A proline in one strand of the target, a PEP-CTERM sorting domain-containing protein from Pseudomonadota, draws three aromatic side chains of an antibody Fv around it. All structures and binding outcomes described here come from computation, not experiment.

Target sequence: MNKLTNQILSGAVVTLLLVCAHNASAEKIWNWRYTSGSVVARGTLTTAETADAQGFYPILSIAGHRNGERITGLHPTGKSIPGNEPFTLDNLIRIDAQGQITPHGFGFTTASGGYANTFYAEFLATPVYMEVFITPVNYSELPIKFSATPVTEPEIQLDAPVGGSEKMDD

Starting Fv: VH: EVQLVESGGGLVQPGGSLRLSCAASGYTIEDEFMNWVRQAPGKGLEWVGMILAEFGYTRYNQKFKDRFTISVDKSKNTLYLQMNSLRAEDTAVYYCARAKHSLPNTPFDYWGQGTLVTVSS VL: DIQMTQSPSSLSASVGDRVTITCRASKTIFIKLAWYQQKPGKAPKLLIYSASSLQSGVPSRFSGSGSGTDFTLTISSLQPEDFATYYCQQYNRLPWTFGQGTKVEIK

This is the structural model for those sequences.
Amino acid sequence: MNKLTNQILSGAVVTLLLVCAHNASAEKIWNWRYTSGSVVARGTLTTAETADAQGFYPILSIAGHRNGERITGLHPTGKSIPGNEPFTLDNLIRIDAQGQITPHGFGFTTASGGYANTFYAEFLATPVYMEVFITPVNYSELPIKFSATPVTEPEIQLDAPVGGSEKMDD
Amino acid sequence: EVQLVESGGGLVQPGGSLRLSCAASGYTIEDEFMNWVRQAPGKGLEWVGMILAEFGYTRYNQKFKDRFTISVDKSKNTLYLQMNSLRAEDTAVYYCARAKHSLPNTPFDYWGQGTLVTVSS
Amino acid sequence: DIQMTQSPSSLSASVGDRVTITCRASKTIFIKLAWYQQKPGKAPKLLIYSASSLQSGVPSRFSGSGSGTDFTLTISSLQPEDFATYYCQQYNRLPWTFGQGTKVEIK
């Protein structure tokens, strides 16, 4: 390896370390769940650390179960779940209680080959969260109660002097 | 036993309004997808809309959205169809129906006997 | 909207005949198809759901088949009480839509 190559690599390593440090700390973990009379789904998801100007975080991965069936992955941003064309996903989530996901929503796959699109139907007279679920032999469209909460470090959230008073009593 | 009984049909002038009722018994109407379906004399069946009152969730056949409103009074276990700006083509028997299996996209396993609405000048 | 087309619009048959009614959807509805029977002055009665599943209390002479866009209701041996109008309905995508009906008359 040449001396010039070592100088370029040394400079690249410093630049990469700064970029890697930003990227390495850029993921948030969320607990999510939704329910309806016929559906219970829950699990975890990860997002980028930085929200956009509207407060939305890009979802990077999802895991959990839908009616006991394992979730196998996030459906790609900009795609429709199969059978729900032309409605594409944006895979965005925010902390705001009034609409944590968009009318495009996010999507995931299940172990038996099902596809879910979960979204906030703000265009309805009474806005509700919705699930569209599609398999080769079934289609459903169902209002749901959805919530997602960022996972905070347990010692900060559970034991902090502001939020942890009952634990301090024990 | 599940029973559905419609009422409130009758003769109304064009441009008039009418509220239909569907009294449910044998189950909690708020927990089920409830539908309105109509049938013009000598014609086929046409879906009007549905409600799941637990969520305040309503969906309408687009041709009725701005004129018809579906609601539930859970204290009376009763479904309503408010019809405004009625036209001659709205003359039909109106049925309430319950979706099978507490799902929106299922067939209707229980029907009322219907109530006739006649819109005539 | 998904259009549902039934065939024939009417038919005449004798008691004991095998009767076949078809229903075609303008787009795939998978198996989200129901068949109803309606007698004059009465509400529709659910016969078949999920294309081929027999509703509780419906006689076994009624059967359904098909998937995708093409569906069939069969009455294997027509009985006097089976003279009625039959409707198919899709419940795959809103708005829910019905076929125009098939009137089965006694010959």
């Amino acid at each position: 390896m040449n001396k010039l190559t070592n100088q370029i690599l040394s400079g690249a390593v410093v630049t990469l370390l700064l970029v890697c440090a930003h990227n390495a700390s850029a993921e948030k973990i969320w607990n999510w769940r939704y329910t309806s009379g016929s559906v219970v789904a829950r699990g975890t998801l990860t997002t980028a650390e930085t929200a956009d100007a509207q407060g939305f975080y890009p979802i990077l991965s999802i895991a959990g179960h839908r009616n006991g069936e394992r979730i196998t992955g996030l459906h790609p941003t900009g795609k429709s779940i199969p059978g729900n064309e032309p409605f594409t996903l944006d895979n965005l989530i925010r902390i705001d209680a009034q609409g944590q996901i968009t009318p495009h929503g996010f999507g995931f796959t299940t172990a038996s080959g099902g596809y879910a699109n979960t979204f906030y139907a703000e265009f309805l007279a009474t806005p509700v969260y919705m699930e569209v679920f599609i398999t080769p032999v079934n289609y459903s469209e169902l209002p749901i109660k959805f919530s997602a909460t960022p996972v905070t470090e347990p010692e900060i959230q559970l034991d902090a002097p502001v939020g942890g008073s009952e634990k301090m009593d024990d | 036993e599940v029973q559905l009984v419609e009422s409130g049909g009758g003769l109304v002038q064009p441009g008039g309004s009418l509220r239909l009722s569907c009294a449910a018994s044998g189950y909690t109407i708020e927990d089920e997808f409830m539908n309105w379906v109509r049938q013009a004399p000598g014609k086929g069946l046409e879906w009007v809309g549905m409600i799941l009152a637990e969520f305040g969730y309503t969906r309408y056949n687009q041709k009725f959205k701005d004129r018809f409103t579906i609601s539930v009074d859970k204290s009376k276990n009763t479904l309503y169809l408010q019809m405004n700006s009625l036209r001659a083509e709205d003359t039909a028997v109106y049925y309430c129906a319950r979706a099978k299996h507490s799902l929106p996209n299922t067939p209707f396993d229980y029907w009322g006997q219907g109530t006739l609405v006649t819109v005539s000048s | 909207d998904i259009q549902m087309t039934q065939s024939p619009s009417s038919l005449s048959a004798s008691v004991g005949d095998r009767v076949t009614i078809t229903c075609r959807a303008s787009k795939t509805i998978f198996i989200k198809l129901a068949w109803y029977q309606q007698k004059p002055g009465k509400a529709p009665k659910l016969l078949i759901y999920s294309a081929s599943s027999l509703q509780s209390g419906v006689p076994s002479r009624f059967s359904g088949s098909g998937s995708g866009t093409d569906f069939t209701l069969t009455i294997s041996s027509l009985q006097p009480e089976d003279f009625a109008t039959y409707y198919c309905q899709q419940y795959n995508r809103l708005p829910w839509t019905f076929g125009q009906g098939t009137k089965v008359e006694i010959k």

Binder residues carry H: or L: for the heavy or light chain, target residues have no prefix, and numbering runs sequentially along each chain. The proline is P143, and its partners are H:F33, H:F55 and H:Y57. On either side, H:R59 and H:E54 form salt bridges with E141 and K145, while the light chain covers P136 to Y139. Each mutant is made from, and compared with, the template, the best design so far.

## Mutant 1: charges in CDR-H3

If H:K100→R and H:S102→E are tested together, they should come out far ahead of the starting template. Position 100 makes no steady contact with either side chain, and the glutamate only grazes G37 and S38. However, H:H101 gains hydrogen bonds to S36 and the G37 backbone, and H:L52 settles against P143, suggesting an indirect benefit. Both mutations enter the template.

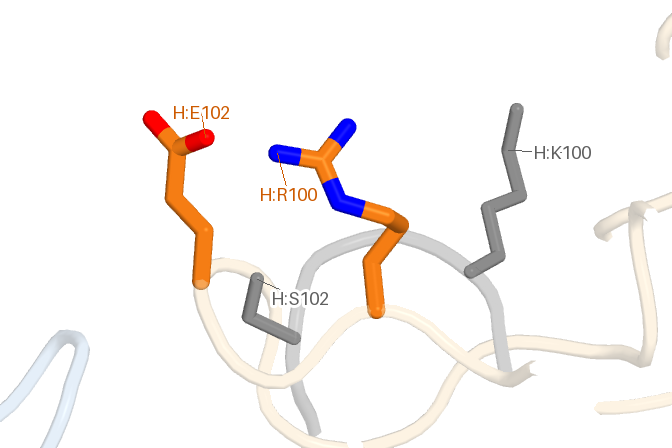
H:S102→E and H:K100→R, with old side chains gray and new ones orange; target residues, blue in other close-ups, are too distant to appear. Throughout, dashed lines are the polar contacts of just the one model drawn; only those that persist from model to model count as bonds in the text.

## Mutant 2: a salt bridge and a ring

H:R59→Y with L:F30→L likely gives a far poorer binder than the template. Tyrosine cannot replace the salt bridge to E141, and leucine offers less surface than the ring lying across P136, V137 and N138. Either loss may matter, but the mutant cannot be placed reliably on the target.

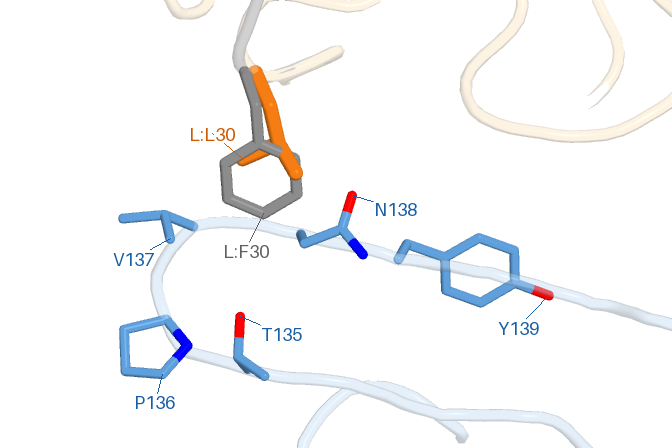
L:F30→L beside T135 to Y139, overlaid on the template's pose.

## Mutant 3: three positions in CDR-H2

Scoring of H:L52→V, H:E54→L and H:Y57→F places the trio far below the template, with no dependable model of the complex. The mutations shorten a side chain touching P143, remove a negative charge near K145, and strip the hydroxyl from the ring against L124, M130 and P143. Their effects cannot be separated.

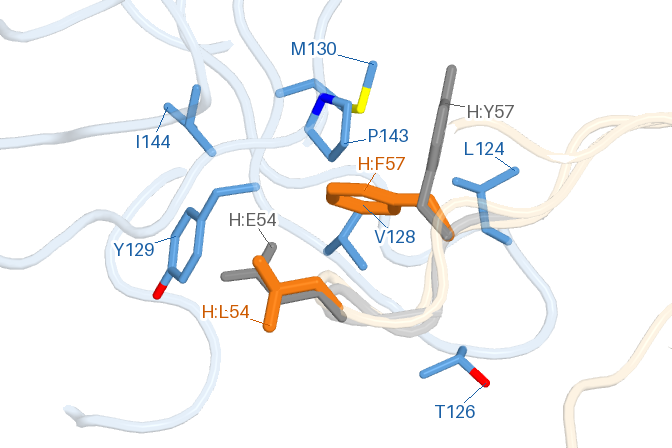
H:Y57→F and H:E54→L with L124, M130, P143 and neighbours, overlaid on the template's pose.

## Mutant 4: opposite E141

For binding, L:L94→Y is predicted to be about neutral. Leucine only brushes E141, whereas tyrosine rests against it, and the heavy chain adds packing at K145 and V128. Covering a charged residue may bring little reward. The template keeps leucine.

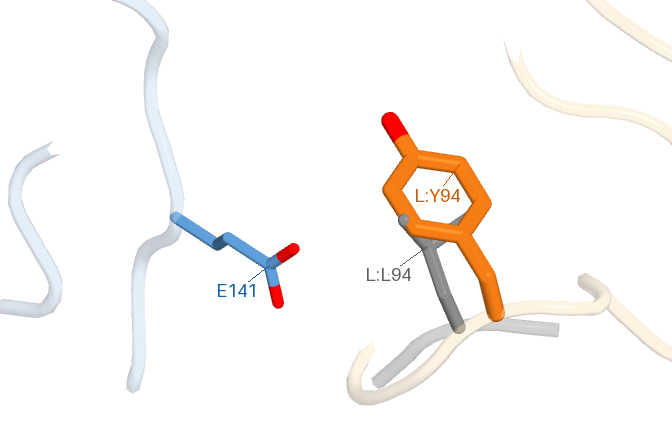
L:L94→Y beside E141.

## Mutant 5: three larger side chains

If tested, H:F55→Y, H:N105→Q and L:L94→F together should fall far behind the template. H:Y55 keeps P143, I144 and K145 but loses S36. The longer amide at 105 shifts its hydrogen bond from the backbone of Y139 to that of E141, which L:F94 also touches. Since position 94 tolerates tyrosine, the heavy-chain mutations are the likelier causes.

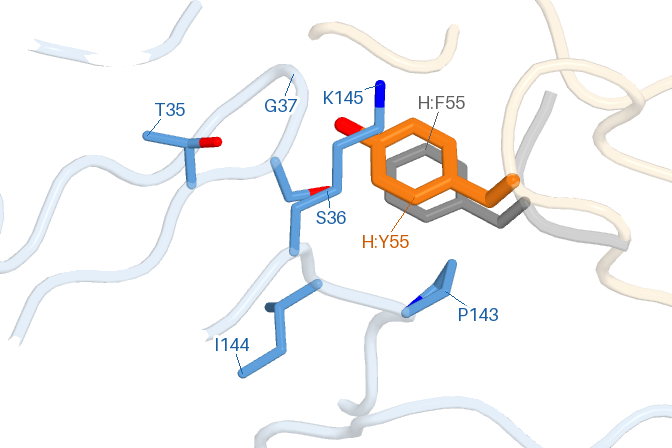
H:F55→Y among T35 to G37 and P143 to K145.

## Mutant 6: adjacent CDR-H2 residues

H:G56→A with H:Y57→I likely makes a much poorer binder than the template. Glycine, just touching T126, may allow a turn that alanine resists, and branched isoleucine cannot reproduce a flat ring over L124, M130 and P143. Both are inferences, as no convincing bound arrangement emerges.

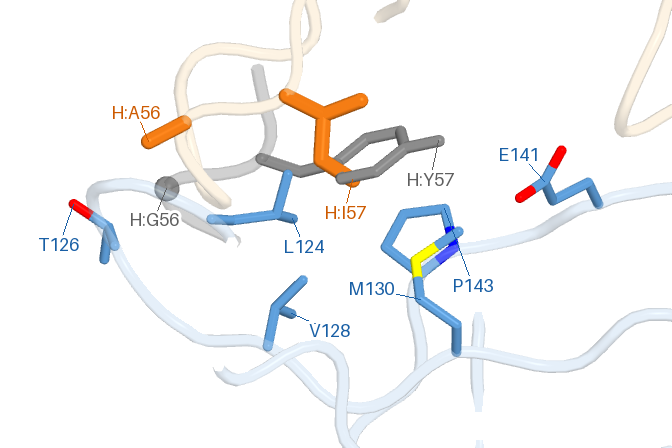
H:Y57→I and H:G56→A near L124, T126, M130 and P143.

## Mutant 7: three loops

Scoring puts H:R59→W, H:P104→L and L:F30→I jointly far below the template. The charge pairing with E141, the rigid proline against L142 and the ring over P136 to N138 all disappear. The modelled complex is too uncertain to show which matters most.

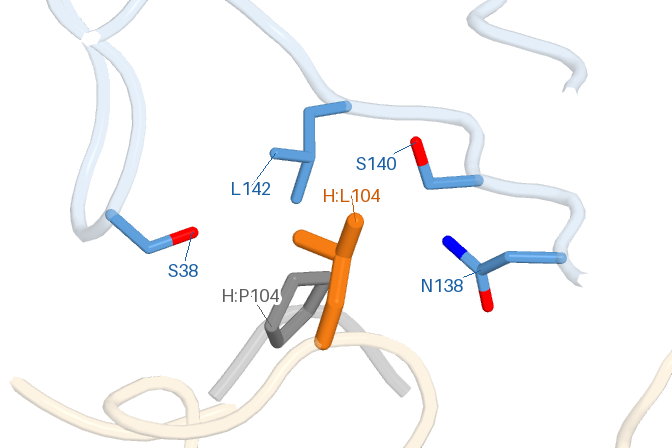
H:P104→L near S38, N138, S140 and L142, overlaid on the template's pose.

## Mutant 8: exchanging polarity

H:L52→N, H:Y57→M and H:N105→V together are predicted to be strongly detrimental to binding. Two partners of P143 change, one becoming polar and the other flexible, while valine has no side-chain group to hydrogen-bond with the Y139 backbone. Any could contribute, and the mutant finds no reliable placement.

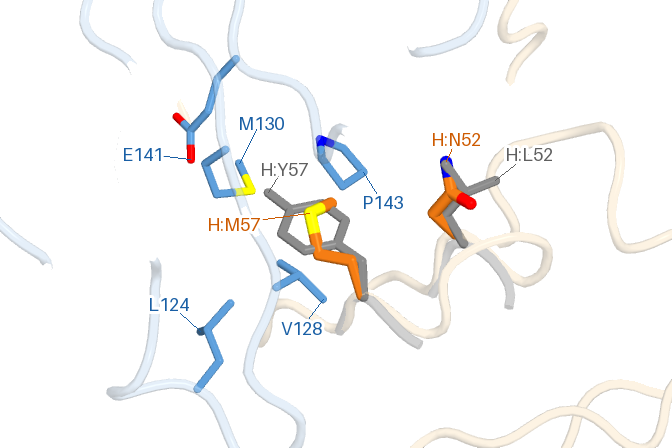
H:Y57→M and H:L52→N near L124, M130 and P143, overlaid on the template's pose.

## Mutant 9: position 57 alone

If H:Y57→N is tested, it should trail the template by a wide margin. This single mutation is enough to leave the binding mode uncertain. A small polar amide presumably cannot span the nonpolar patch of L124, M130 and P143 as tyrosine does.

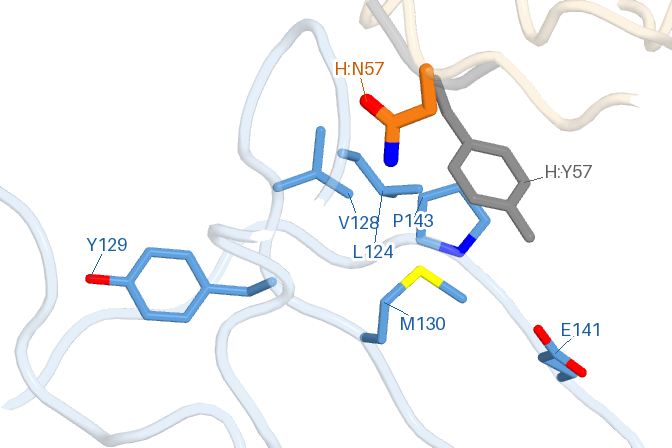
H:Y57→N facing L124, V128, M130 and P143, overlaid on the template's pose.

## Mutant 10: a CDR-H3 threonine

With H:T106→N, the Fv is likely a better binder than the template. Neither residue touches the target steadily, and neighbouring H:N105 loses its hydrogen bond to the Y139 backbone, so the contacts do not explain the gain. The mutation is carried forward.

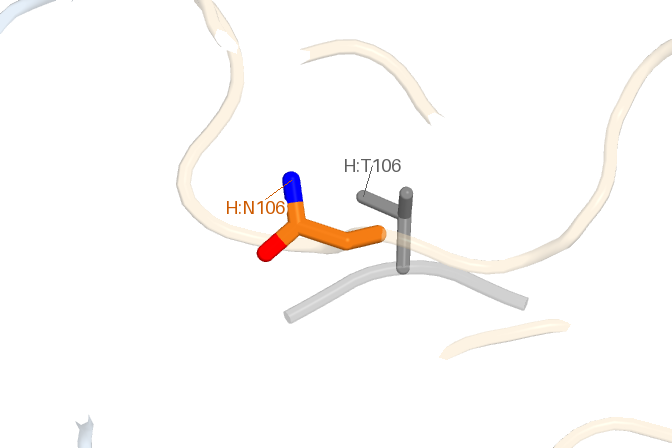
H:T106→N, with no target residue near enough to draw.

## Mutant 11: moving lysines

Scoring of H:R100→K, L:I31→K and L:K32→N ranks the combination far below the template. L:K31 grazes V137, and position 32 trades a hydrogen bond to the Y139 backbone for one to N138. H:N105 regains Y139, but H:H101 loses its bond to S36 and its packing against G37. Arginine at 100, though without steady target contact, may help position that histidine.

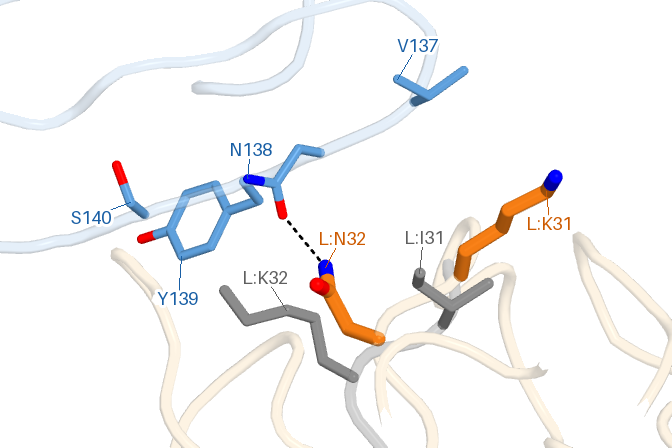
L:K32→N and L:I31→K beside V137 to S140.

## Mutant 12: an acid and an amide

For binding, H:L103→E with L:K32→N is predicted to be beneficial. Where leucine makes no lasting contact, glutamate accepts a hydrogen bond from S38, and H:E102 adds a backbone-to-backbone bond with the same serine. L:N32 again bonds to N138, while H:N105 takes over the Y139 backbone and touches S140. Both mutations join the template, so L:K32→N alone seems unlikely to explain mutant 11.

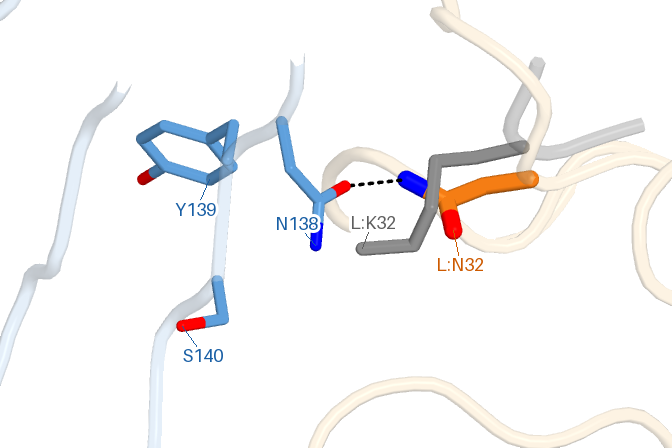
L:K32→N beside N138, Y139 and S140.

## Mutant 13: close chemical relatives

If tested, H:Y57→F, H:E102→D and L:F30→Y together should finish far behind the template. One hydroxyl leaves the ring on L124, V128, M130 and P143, another joins the ring on P136 to Y139, and the acid beside S38 shortens. No trustworthy complex results. H:Y57→F also occurs in mutant 3, which hints at a role for its hydroxyl without isolating it.

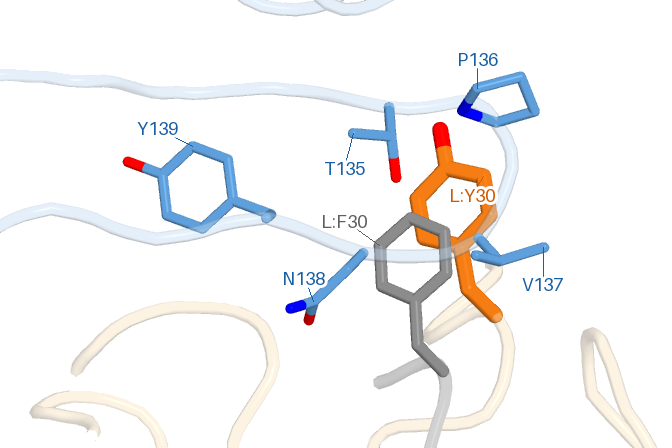
L:F30→Y beside T135 to Y139, overlaid on the template's pose.

## Mutant 14: a hydroxyl in CDR-H1

H:F33→Y likely leaves binding on par with the template. The ring keeps P143 but no longer presses on L142, and H:H101 loses hold of G37. These contacts appear dispensable here, but the template retains phenylalanine.

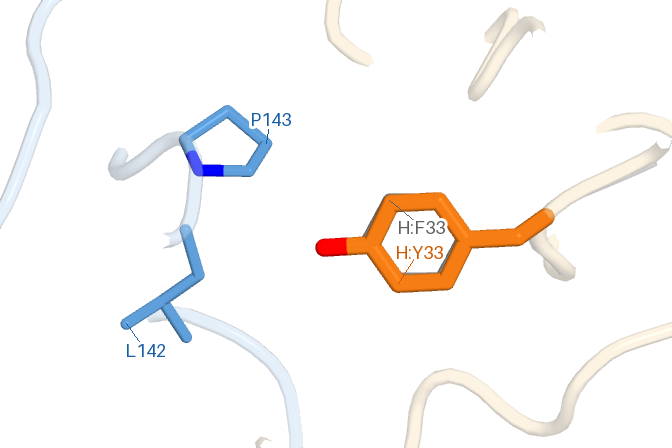
H:F33→Y beside L142 and P143.

## Mutant 15: CDR-H1 and CDR-L1

Scoring of H:T28→N, H:F33→Y and L:I31→K places this mutant above the template, and all three are kept. Positions H:28 and L:31 have no steady contact before or after, H:Y33 only skims L142 and P143, and H:H101 again loses G37. Because H:F33→Y alone is about neutral, the gain probably needs at least one companion mutation, but the contacts offer no explanation.

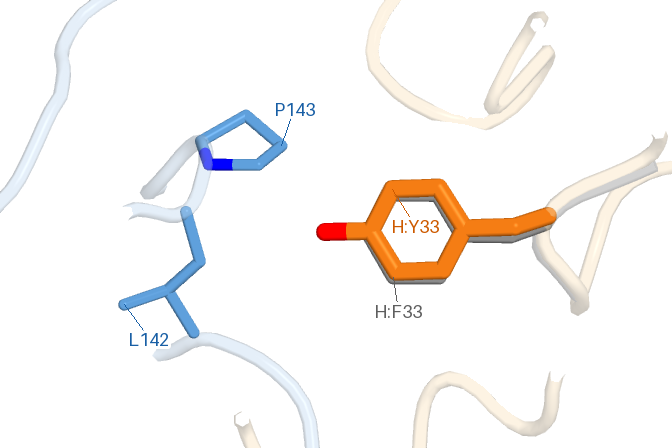
H:F33→Y in the triple mutant, with L142 and P143.

## What the target wants

Mutant 15 is the overall best, with a confidently modelled interface and predicted binding far better than at the start. It carries H:T28→N, H:F33→Y, H:K100→R, H:S102→E, H:L103→E, H:T106→N, L:I31→K and L:K32→N.

Final Fv: VH: EVQLVESGGGLVQPGGSLRLSCAASGYNIEDEYMNWVRQAPGKGLEWVGMILAEFGYTRYNQKFKDRFTISVDKSKNTLYLQMNSLRAEDTAVYYCARARHEEPNNPFDYWGQGTLVTVSS VL: DIQMTQSPSSLSASVGDRVTITCRASKTIFKNLAWYQQKPGKAPKLLIYSASSLQSGVPSRFSGSGSGTDFTLTISSLQPEDFATYYCQQYNRLPWTFGQGTKVEIK

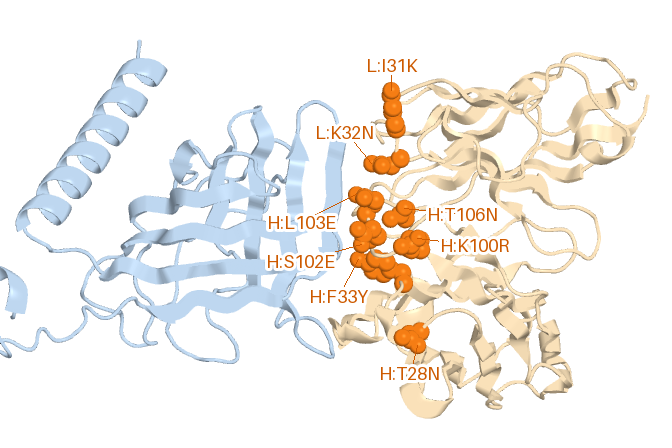
The final complex, with the target pale blue, the binder pale orange and side chains that differ from the start as orange spheres.

The predictions favor aromatic cover around P143, most clearly H:Y57 reaching across L124, V128 and M130, with H:F55 alongside. Complementary charges flank this core, H:R59 against E141 and H:E54 against K145. The serine-rich stretch from S36 to S38 suits polar partners, namely H:H101, H:E102 and H:E103. Around N138 and Y139, the favored arrangement has short amides at L:32 and H:105 for hydrogen bonding, with L:F30, L:N92 and L:R93 providing packing. H:R100 and H:N106 are worth retaining despite their lack of steady contact.

Tyrosine is tolerated at H:33 and L:94 but brings no clear gain alone. The clearest thing to avoid is a small polar residue at H:57, and every mutant that replaces this tyrosine is predicted to bind far worse. Replacing H:R59 or L:F30 also looks risky, although that evidence comes only from combined mutations.